# Side-chain substitutions in a nanobody against an actinomycete acyl carrier protein

The target is an acyl carrier protein from Actinomycetes.

Target sequence: MSPSPVVRTDAAGIADWLHGRIAAFADLAPDSFTDEARFTDLGFTSVYALVLCGEIEDTFGIEVEPNMIWDYPTVRELAAALAELP

Starting nanobody, numbered sequentially: QVQLVESGGGLVQPGGSLRLSCAASGFGFTVRMMGWYRQAPGKQRELVARFSSTGSTKYADSVKGRFTISGDNAKNTVYLQMNSLKPEDTAVYYCNALVRFLGPPLEVANYWGQGTQVTVSS

Modelled complex:
Amino acid sequence: MSPSPVVRTDAAGIADWLHGRIAAFADLAPDSFTDEARFTDLGFTSVYALVLCGEIEDTFGIEVEPNMIWDYPTVRELAAALAELP
Amino acid sequence: QVQLVESGGGLVQPGGSLRLSCAASGFGFTVRMMGWYRQAPGKQRELVARFSSTGSTKYADSVKGRFTISGDNAKNTVYLQMNSLKPEDTAVYYCNALVRFLGPPLEVANYWGQGTQVTVSS
């Protein structure tokens, strides 16, 4: 059995997690963009937004609609929004 | 300390039904998601169904229309009704709960049940 690791749910912890997942999706070096970079500038498509929503739900148990990705279009903004959800 | 208590497995003929249940017990956490995974001999563990604290559900394609997941959030309990069972449903079924801890450090973690055998044999 391979349980998932423990993941932080404060804004900084979610931001770190998002940064790593986006780097992996976009095949980017983790130090090639900041948490202030807009997802559209990183090459995000609607497909990537759907994949990210699924990973957020799988990891944090938070239901995220794709419009939230566009409403909070940077790692920093999205992490802050997710950290405030119950 | 989070503990998962699951029940309901067994031996059934093809076309039969079983109902699995799982309860998360303990304190200091809330449950964000519960569900069922299964693992057949020689195969990787796969998602069967999951149920979020807001009532959203997700199913593996192979069980859609036959299995129904439901939950009672007040009891941190999830149920899996398995109808029209087939031999390929034979596996150990594991309850999973994604919990959020209420005290520092603020984290989520997955917990797993011990597994319950479901055998569908003609």
């Amino acid at each position: 059995m391979s349980p998932s690791p423990v993941v932080r749910t404060d804004a900084a912890g979610i931001a770190d997690w998002l940064h790593g997942r986006i780097a992996a999706f976009a095949d980017l070096a983790p130090d090639s963009f900041t948490d202030e970079a807009r997802f559209t500038d990183l090459g995000f498509t609607s497909v990537y937004a759907l994949v990210l929503c699924g990973e957020i739900e799988d990891t944090f148990g938070i239901e995220v609609e794709p419009n939230m990705i566009w409403d909070y279009p940077t790692v920093r903004e999205l992490a802050a929004a997710l950290a405030e959800l119950p | 300390q989070v503990q998962l208590v699951e029940s309901g497995g067994g031996l059934v003929q093809p076309g039969g039904s079983l109902r699995l249940s799982c309860a998360a017990s303990g304190f200091g956490f809330t449950v964000r998601m519960m569900g069922w995974y299964r693992q057949a001999p020689g195969k990787q563990r796969e998602l069967v169904a999951r149920f979020s604290s807001t009532g959203s559900t997700k199913y593996a394609d192979s069980v859609k229309g036959r299995f129904t997941i439901s939950g009672d959030n007040a009891k941190n309990t999830v149920y899996l009704q398995m109808n029209s069972l087939k031999p390929e449903d034979t596996a150990v079924y594991y309850c999973n709960a994604l919990v959020r801890f209420l005290g520092p450090p603020l984290e989520v973690a997955n917990y797993w049940g011990q597994g319950t055998q479901v055998t569908v044999s003609s």

Every structure and binding outcome described here is a computational prediction rather than a measurement.

## 1. Variant p.Arg100Pro

p.Arg100Pro is predicted to weaken binding, and the starting design remains the running best. Arg100, in CDR3, only grazes the target's Thr9 and Pro86, so contacts hardly explain why the variant cannot be placed confidently. Proline may distort the loop.

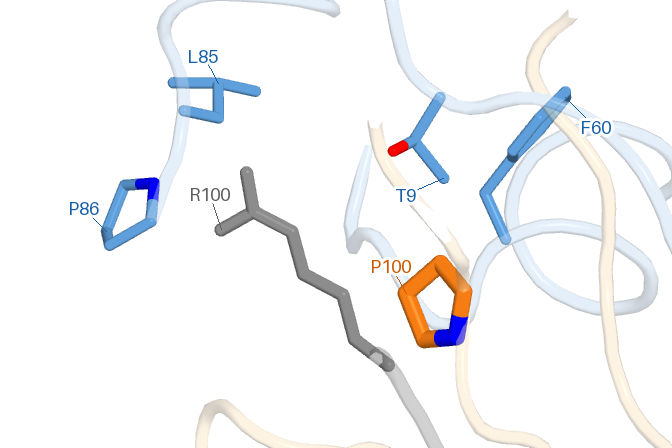
p.Arg100Pro overlaid on the earlier pose near target Thr9 and Pro86, with the old side chain gray, the new one orange and target residues blue. Only one of the repeated predictions is pictured each time, with dashes for its possible hydrogen bonds; a bond that most other predictions lack is treated as absent in the text.

## 2. Variant p.Val108Leu

The predicted change in binding for p.Val108Leu is a decrease. Val108, in CDR3, pairs its backbone with target Val7 and nestles against Val7, Thr9 and Phe60. Leucine yields no reliable pose, suggesting that this site has little room for a longer side chain.

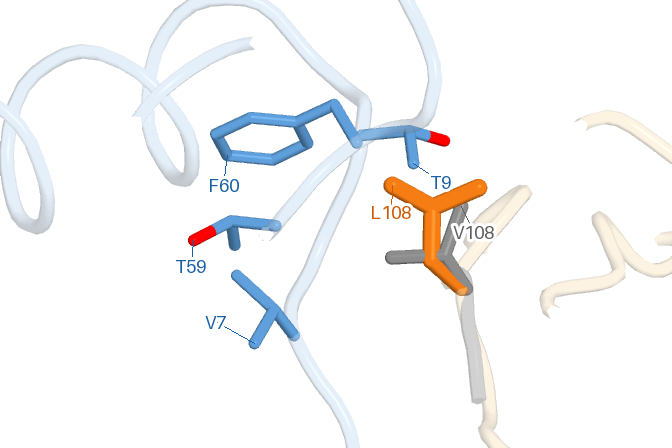
p.Val108Leu overlaid on the earlier pose near target Val7, Thr9 and Phe60.

## 3. Variant p.Leu98Ser

The p.Leu98Ser variant is predicted to bind less strongly. Leu98, in CDR3, rests against target Phe60. Small, polar serine presumably cannot cover that ring, and the binding mode becomes uncertain.

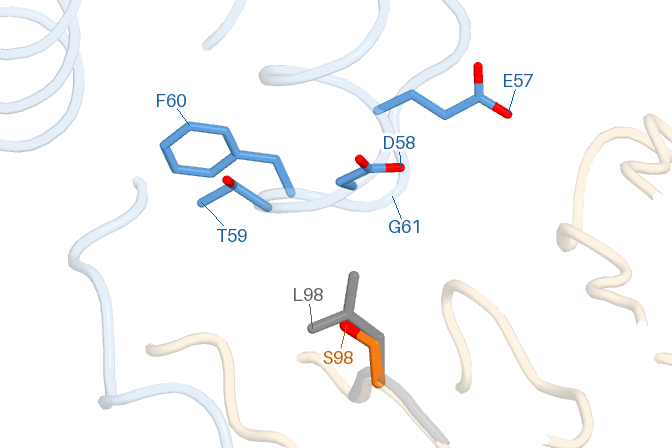
p.Leu98Ser overlaid on the earlier pose near target Thr59, Phe60 and Gly61.

## 4. Variant p.Met33Tyr with p.Glu107Val

Together, p.Met33Tyr and p.Glu107Val strengthen predicted binding, and both enter the running best. In CDR1, Tyr33 keeps methionine's contact with target Gly61, while also touching Asp58 and hydrogen-bonding to its backbone. In CDR3, Val107 lies along target Val6, Val7 and Arg8 as glutamate did, but may suit the valines better. Neither substitution can be credited alone.

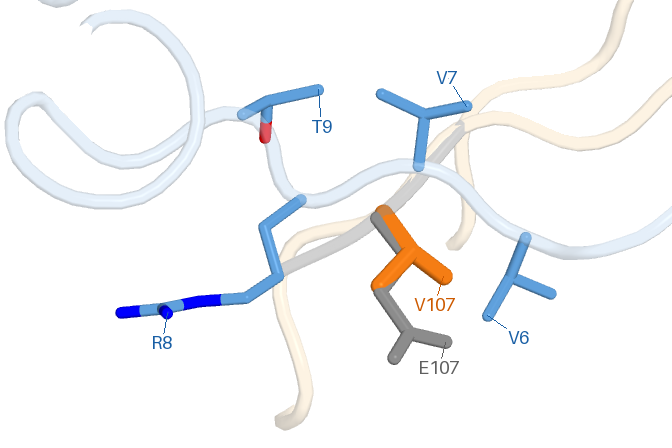
p.Glu107Val beside target Val6, Val7 and Arg8.

## 5. Variant p.Leu106Ile with p.Val108Ile

For p.Leu106Ile with p.Val108Ile, the computed change in binding is a decrease. Both CDR3 residues retain their contacts, including backbone bonds to target Thr9 and Val7, respectively. Elsewhere, binder Arg32 loses target Gly61, and framework Trp112 loses target Met1. Extra bulk at position 108 may shift the nanobody, although its effect is not isolated.

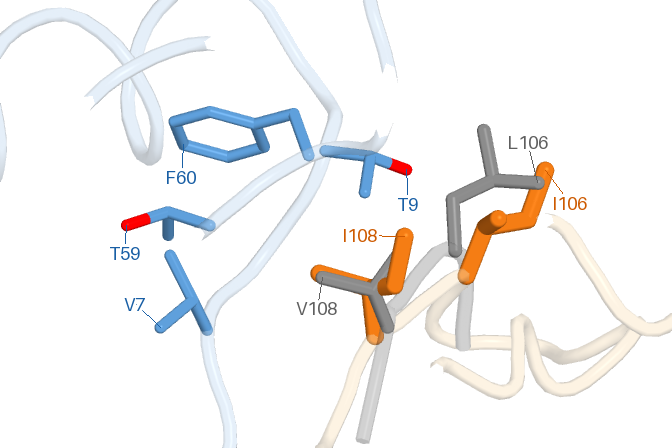
p.Leu106Ile and p.Val108Ile near target Val7, Thr9 and Phe60.

## 6. Variant p.Arg32Glu with p.Asn110Trp

The variant combining p.Arg32Glu and p.Asn110Trp is expected to bind far less strongly, and has no dependable pose. Arg32, in CDR1, touches target Gly61 and hydrogen-bonds to the backbone of Phe60 and Pro86, whereas a glutamate side chain cannot donate such bonds. Asn110, in CDR3, merely brushes target Ser4, where tryptophan might be too large. Either could be responsible.

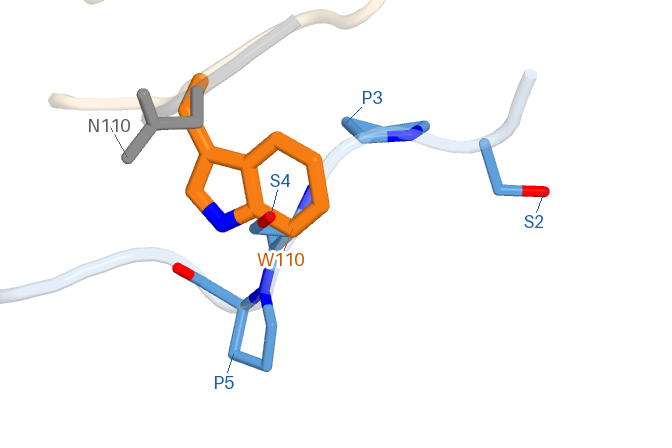
p.Asn110Trp overlaid on the earlier pose near target Pro3, Ser4 and Pro5.

## 7. Variant p.Arg32Tyr

p.Arg32Tyr greatly weakens predicted binding, again leaving the pose unresolved. A rigid aromatic ring probably cannot reach the backbone around target Phe60 as the slender, flexible arginine does.

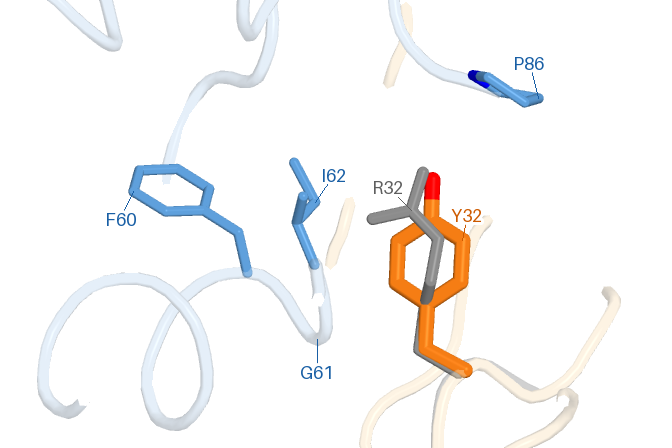
p.Arg32Tyr overlaid on the earlier pose near target Phe60, Gly61 and Pro86.

## 8. Variant p.Ser52Phe

The modelled change in binding for p.Ser52Phe is an increase, and the substitution is carried forward. This CDR2 position exchanges a hydrogen bond to target Glu63 for packing against Glu57 and Glu63, plausibly along their aliphatic stems. Binder Lys58 gains a salt bridge to Glu57, and binder Leu98 reaches target Thr59. These gains appear to outweigh the lost contacts of binder Arg32 with Gly61 and Trp112 with Met1.

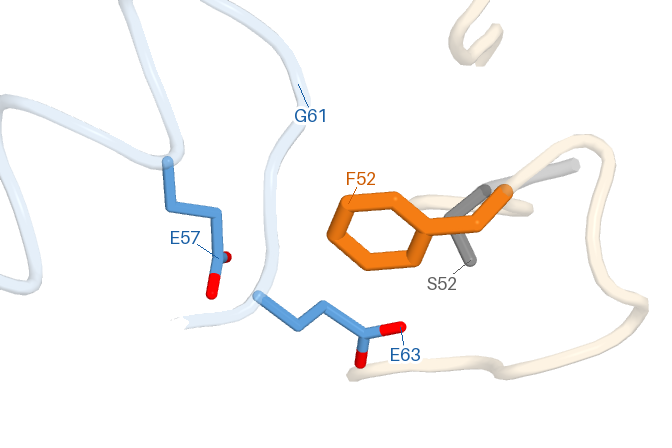
p.Ser52Phe beside target Glu57, Gly61 and Glu63.

## 9. Variant p.Phe52Tyr with p.Ala109Pro

The variant carrying p.Phe52Tyr and p.Ala109Pro is predicted to bind much less strongly, and cannot be positioned reliably. Tyrosine adds a hydroxyl that may crowd target Glu57 and Glu63. Ala109, in CDR3, touches target Val6, and proline there could disturb the neighboring backbone pairing. The two effects cannot be separated.

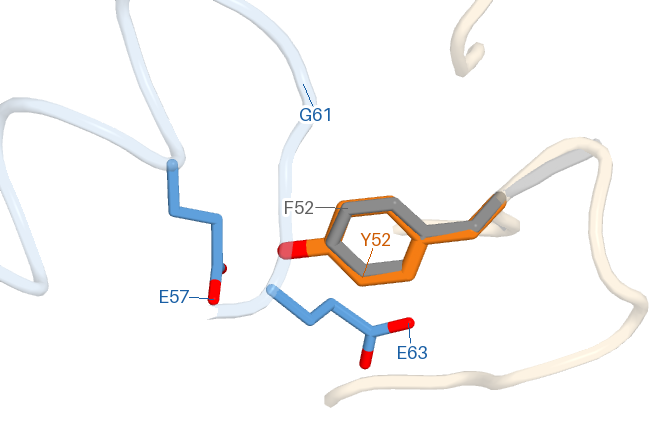
p.Phe52Tyr overlaid on the earlier pose near target Glu57 and Glu63.

## 10. Variant p.Phe52Arg

p.Phe52Arg is expected to weaken binding sharply. Arg52 forms salt bridges with target Glu57 and Glu63, but binder Arg50 and Lys58 both lose theirs to Glu57. The added charge seems to compete with existing partners while giving up the ring's packing against Glu57.

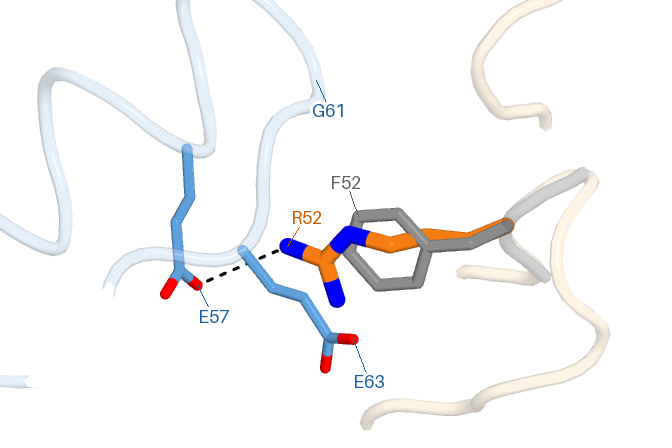
p.Phe52Arg beside target Glu57 and Glu63.

## 11. Variant p.Leu106Pro

For p.Leu106Pro, the predicted change in binding is an increase, and proline joins the running best. Pro106 preserves the backbone hydrogen bonds to target Thr9 and adds contact with Asp10, while binder Pro105 settles against target Arg8. Consecutive prolines may hold CDR3 in a shape that fits this loop.

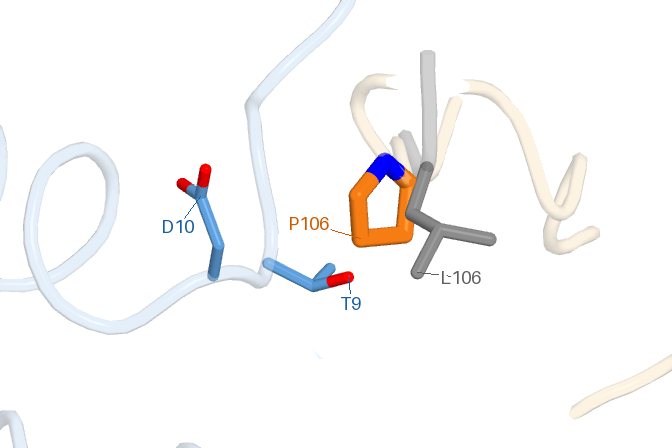
p.Leu106Pro beside target Thr9 and Asp10.

## 12. Variant p.Leu98Ile with p.Pro106Gln

The variant with p.Leu98Ile and p.Pro106Gln is expected to bind less strongly. Ile98 extends its contacts from target Phe60 to Thr59 and Gly61, and binder Arg32 gains Gly61, Ile62 and Pro86, but binder Tyr33 loses its hold on Asp58. Gln106 still bonds to target Thr9, yet the Asp10 contact disappears, as does that of binder Pro105 with Arg8. Either set of losses could account for the decline.

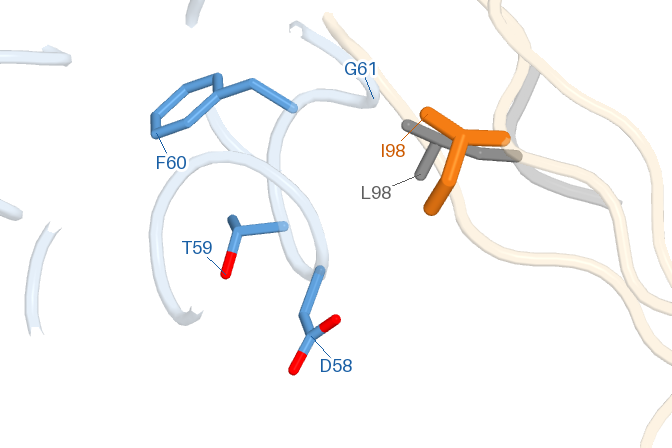
p.Leu98Ile beside target Asp58, Thr59, Phe60 and Gly61.

## 13. Variant p.Asn110Ile

p.Asn110Ile leaves predicted binding essentially unchanged and is not retained. In the running best, Asn110 hydrogen-bonds to target Ser4 backbone to backbone. Ile110 also bonds to Ser4 through its main chain, which may explain the tolerance, although binder Val108 loses contact with target Phe60.

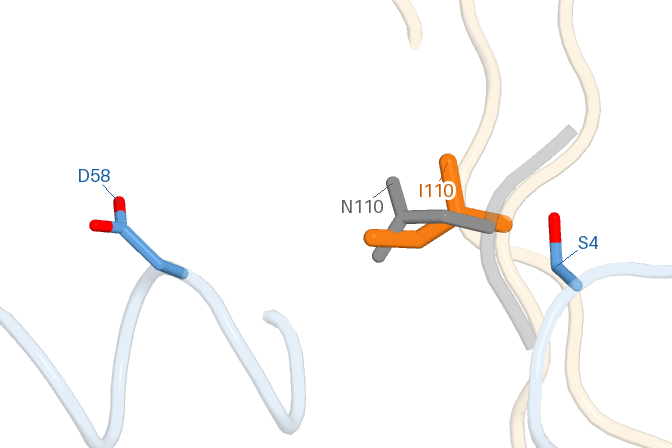
p.Asn110Ile with target Ser4 and Asp58.

## 14. Variant p.Ser56Gly with p.Leu98Phe

The computed change in binding for p.Ser56Gly with p.Leu98Phe is a large decrease. Glycine removes the hydrogen bond from CDR2 Ser56 to target Glu63. Phe98 spreads across target Thr59, Phe60 and Gly61, and binder Arg32 gains Gly61, Ile62 and Leu85, but binder Tyr33 again loses Asp58. Both the missing hydroxyl and the larger ring may contribute.

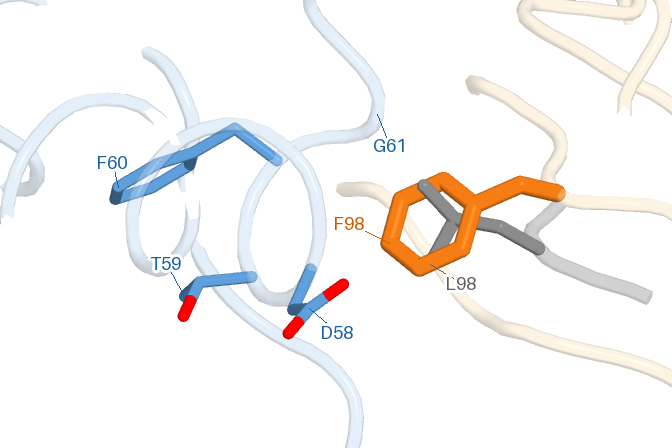
p.Leu98Phe beside target Asp58, Thr59, Phe60 and Gly61.

## 15. Variant p.Pro106Arg with p.Val107Ile

The variant bearing p.Pro106Arg and p.Val107Ile is predicted to bind less strongly. Ile107 keeps valine's contacts with target Val6, Val7 and Arg8. Arg106 keeps the Thr9 bonds but loses Asp10, despite their opposite charges, and binder Pro105 leaves target Arg8. This resembles the pattern with Gln106 and suggests a role for proline's shape, without excluding an effect of Ile107.

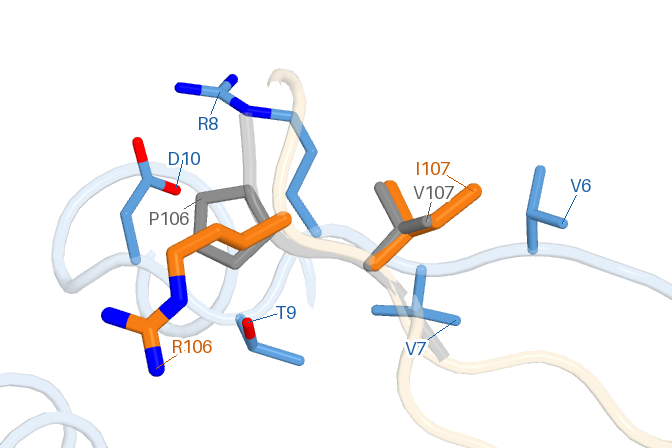
p.Pro106Arg and p.Val107Ile along target Val6 to Asp10.

## 16. Variant p.Phe52Asp

p.Phe52Asp markedly weakens predicted binding, and no credible pose emerges. In the running best, Phe52 lies against target Glu57, Gly61 and Glu63. Aspartate removes the ring and would place a negative charge near both glutamates, where repulsion is likely.

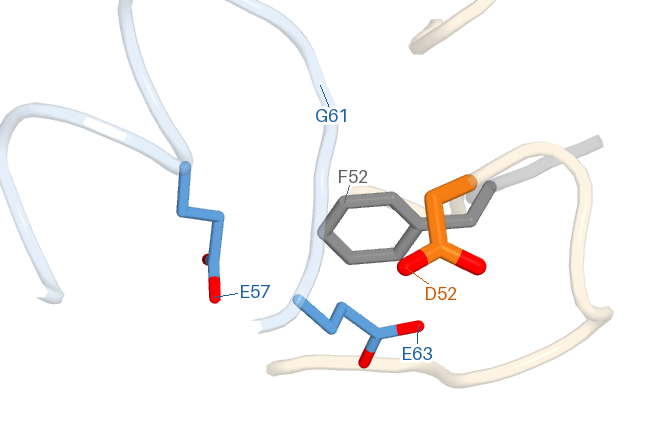
p.Phe52Asp overlaid on the earlier pose near target Glu57, Gly61 and Glu63.

## 17. Variant p.Thr54Val with p.Leu98His

For p.Thr54Val with p.Leu98His, the modelled change in binding is a steep decrease. CDR2 position 54 only skims target Glu63 with either side chain. His98 contacts target Thr59, Phe60 and Gly61 and hydrogen-bonds to the Thr59 backbone. Binder Arg32 gains Gly61 and Ile62, but binder Tyr33 no longer lies against Asp58. Isoleucine, phenylalanine and histidine at position 98 thus all coincide with disruption of Tyr33, though each comes with another substitution.

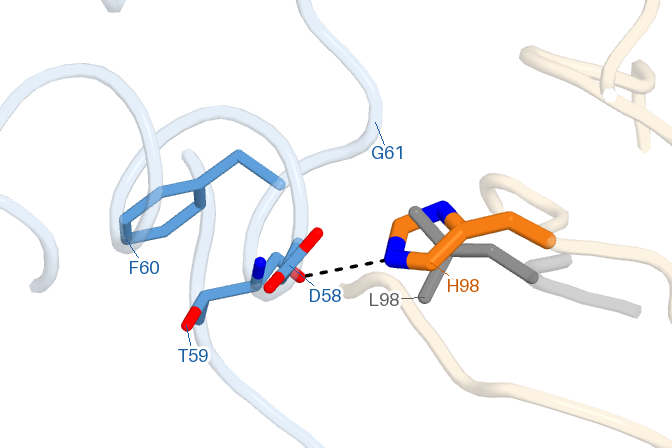
p.Leu98His beside target Asp58, Thr59, Phe60 and Gly61.

## 18. Variant p.Arg32Gln

The p.Arg32Gln variant is expected to bind about as strongly as the running best, which keeps arginine. Glutamine preserves the hydrogen bond to the backbone of target Phe60, while binder Val108 loses its Phe60 contact. In this background, a flexible hydrogen-bond donor appears sufficient without a positive charge.

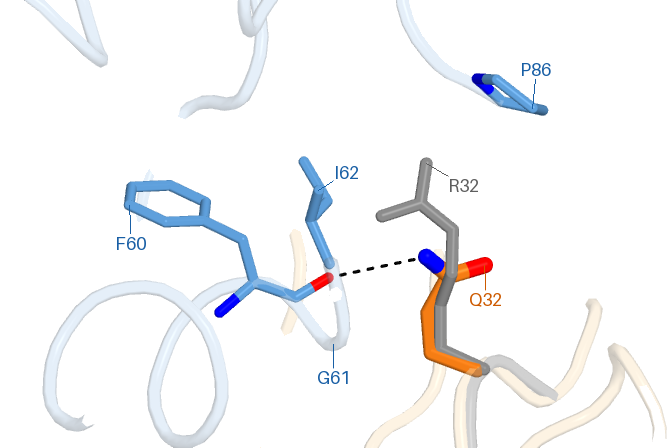
p.Arg32Gln near target Phe60, Gly61, Ile62 and Pro86.

## The best design and the target's preferences

The best design carries p.Met33Tyr, p.Ser52Phe, p.Leu106Pro and p.Glu107Val. It is predicted to bind far more strongly than the starting nanobody, with a confidently modelled interface.

Final sequence: QVQLVESGGGLVQPGGSLRLSCAASGFGFTVRYMGWYRQAPGKQRELVARFFSTGSTKYADSVKGRFTISGDNAKNTVYLQMNSLKPEDTAVYYCNALVRFLGPPPVVANYWGQGTQVTVSS

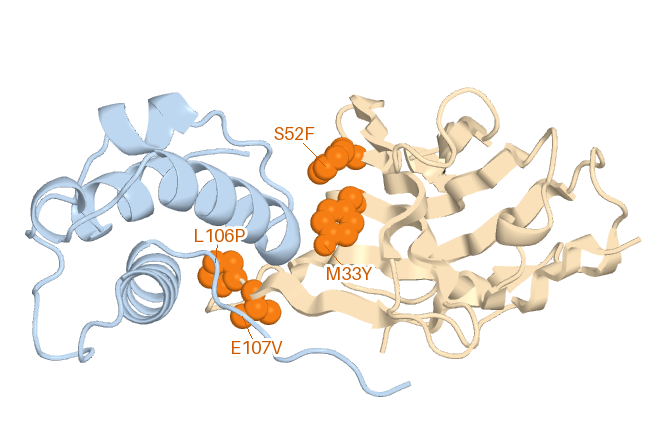
The final complex, with the target pale blue, the binder pale orange and substituted side chains as orange spheres.

Along the target's N-terminal loop, the predictions favor backbone hydrogen bonds from binder positions 106, 108 and 110 to Thr9, Val7 and Ser4, respectively. The preferred side chains are proline at 106 and compact valine at 108. Valine at 107 is supported only jointly with Tyr33, and position 110 tolerates isoleucine.

Around target Glu57 to Glu63, the predictions favor an uncharged phenylalanine ring at binder position 52, with Arg50 and Lys58 supplying salt bridges and Ser56 bonding to Glu63. Binder Leu98 covers target Phe60, Tyr33 engages Asp58, and position 32 calls for a flexible donor such as arginine or glutamine.

The predictions argue against either charge at binder position 52, tyrosine at 32, proline at 100, enlarging Val108 and replacing Leu98. New contacts are best avoided when they displace established ones at target Glu57 or Asp58.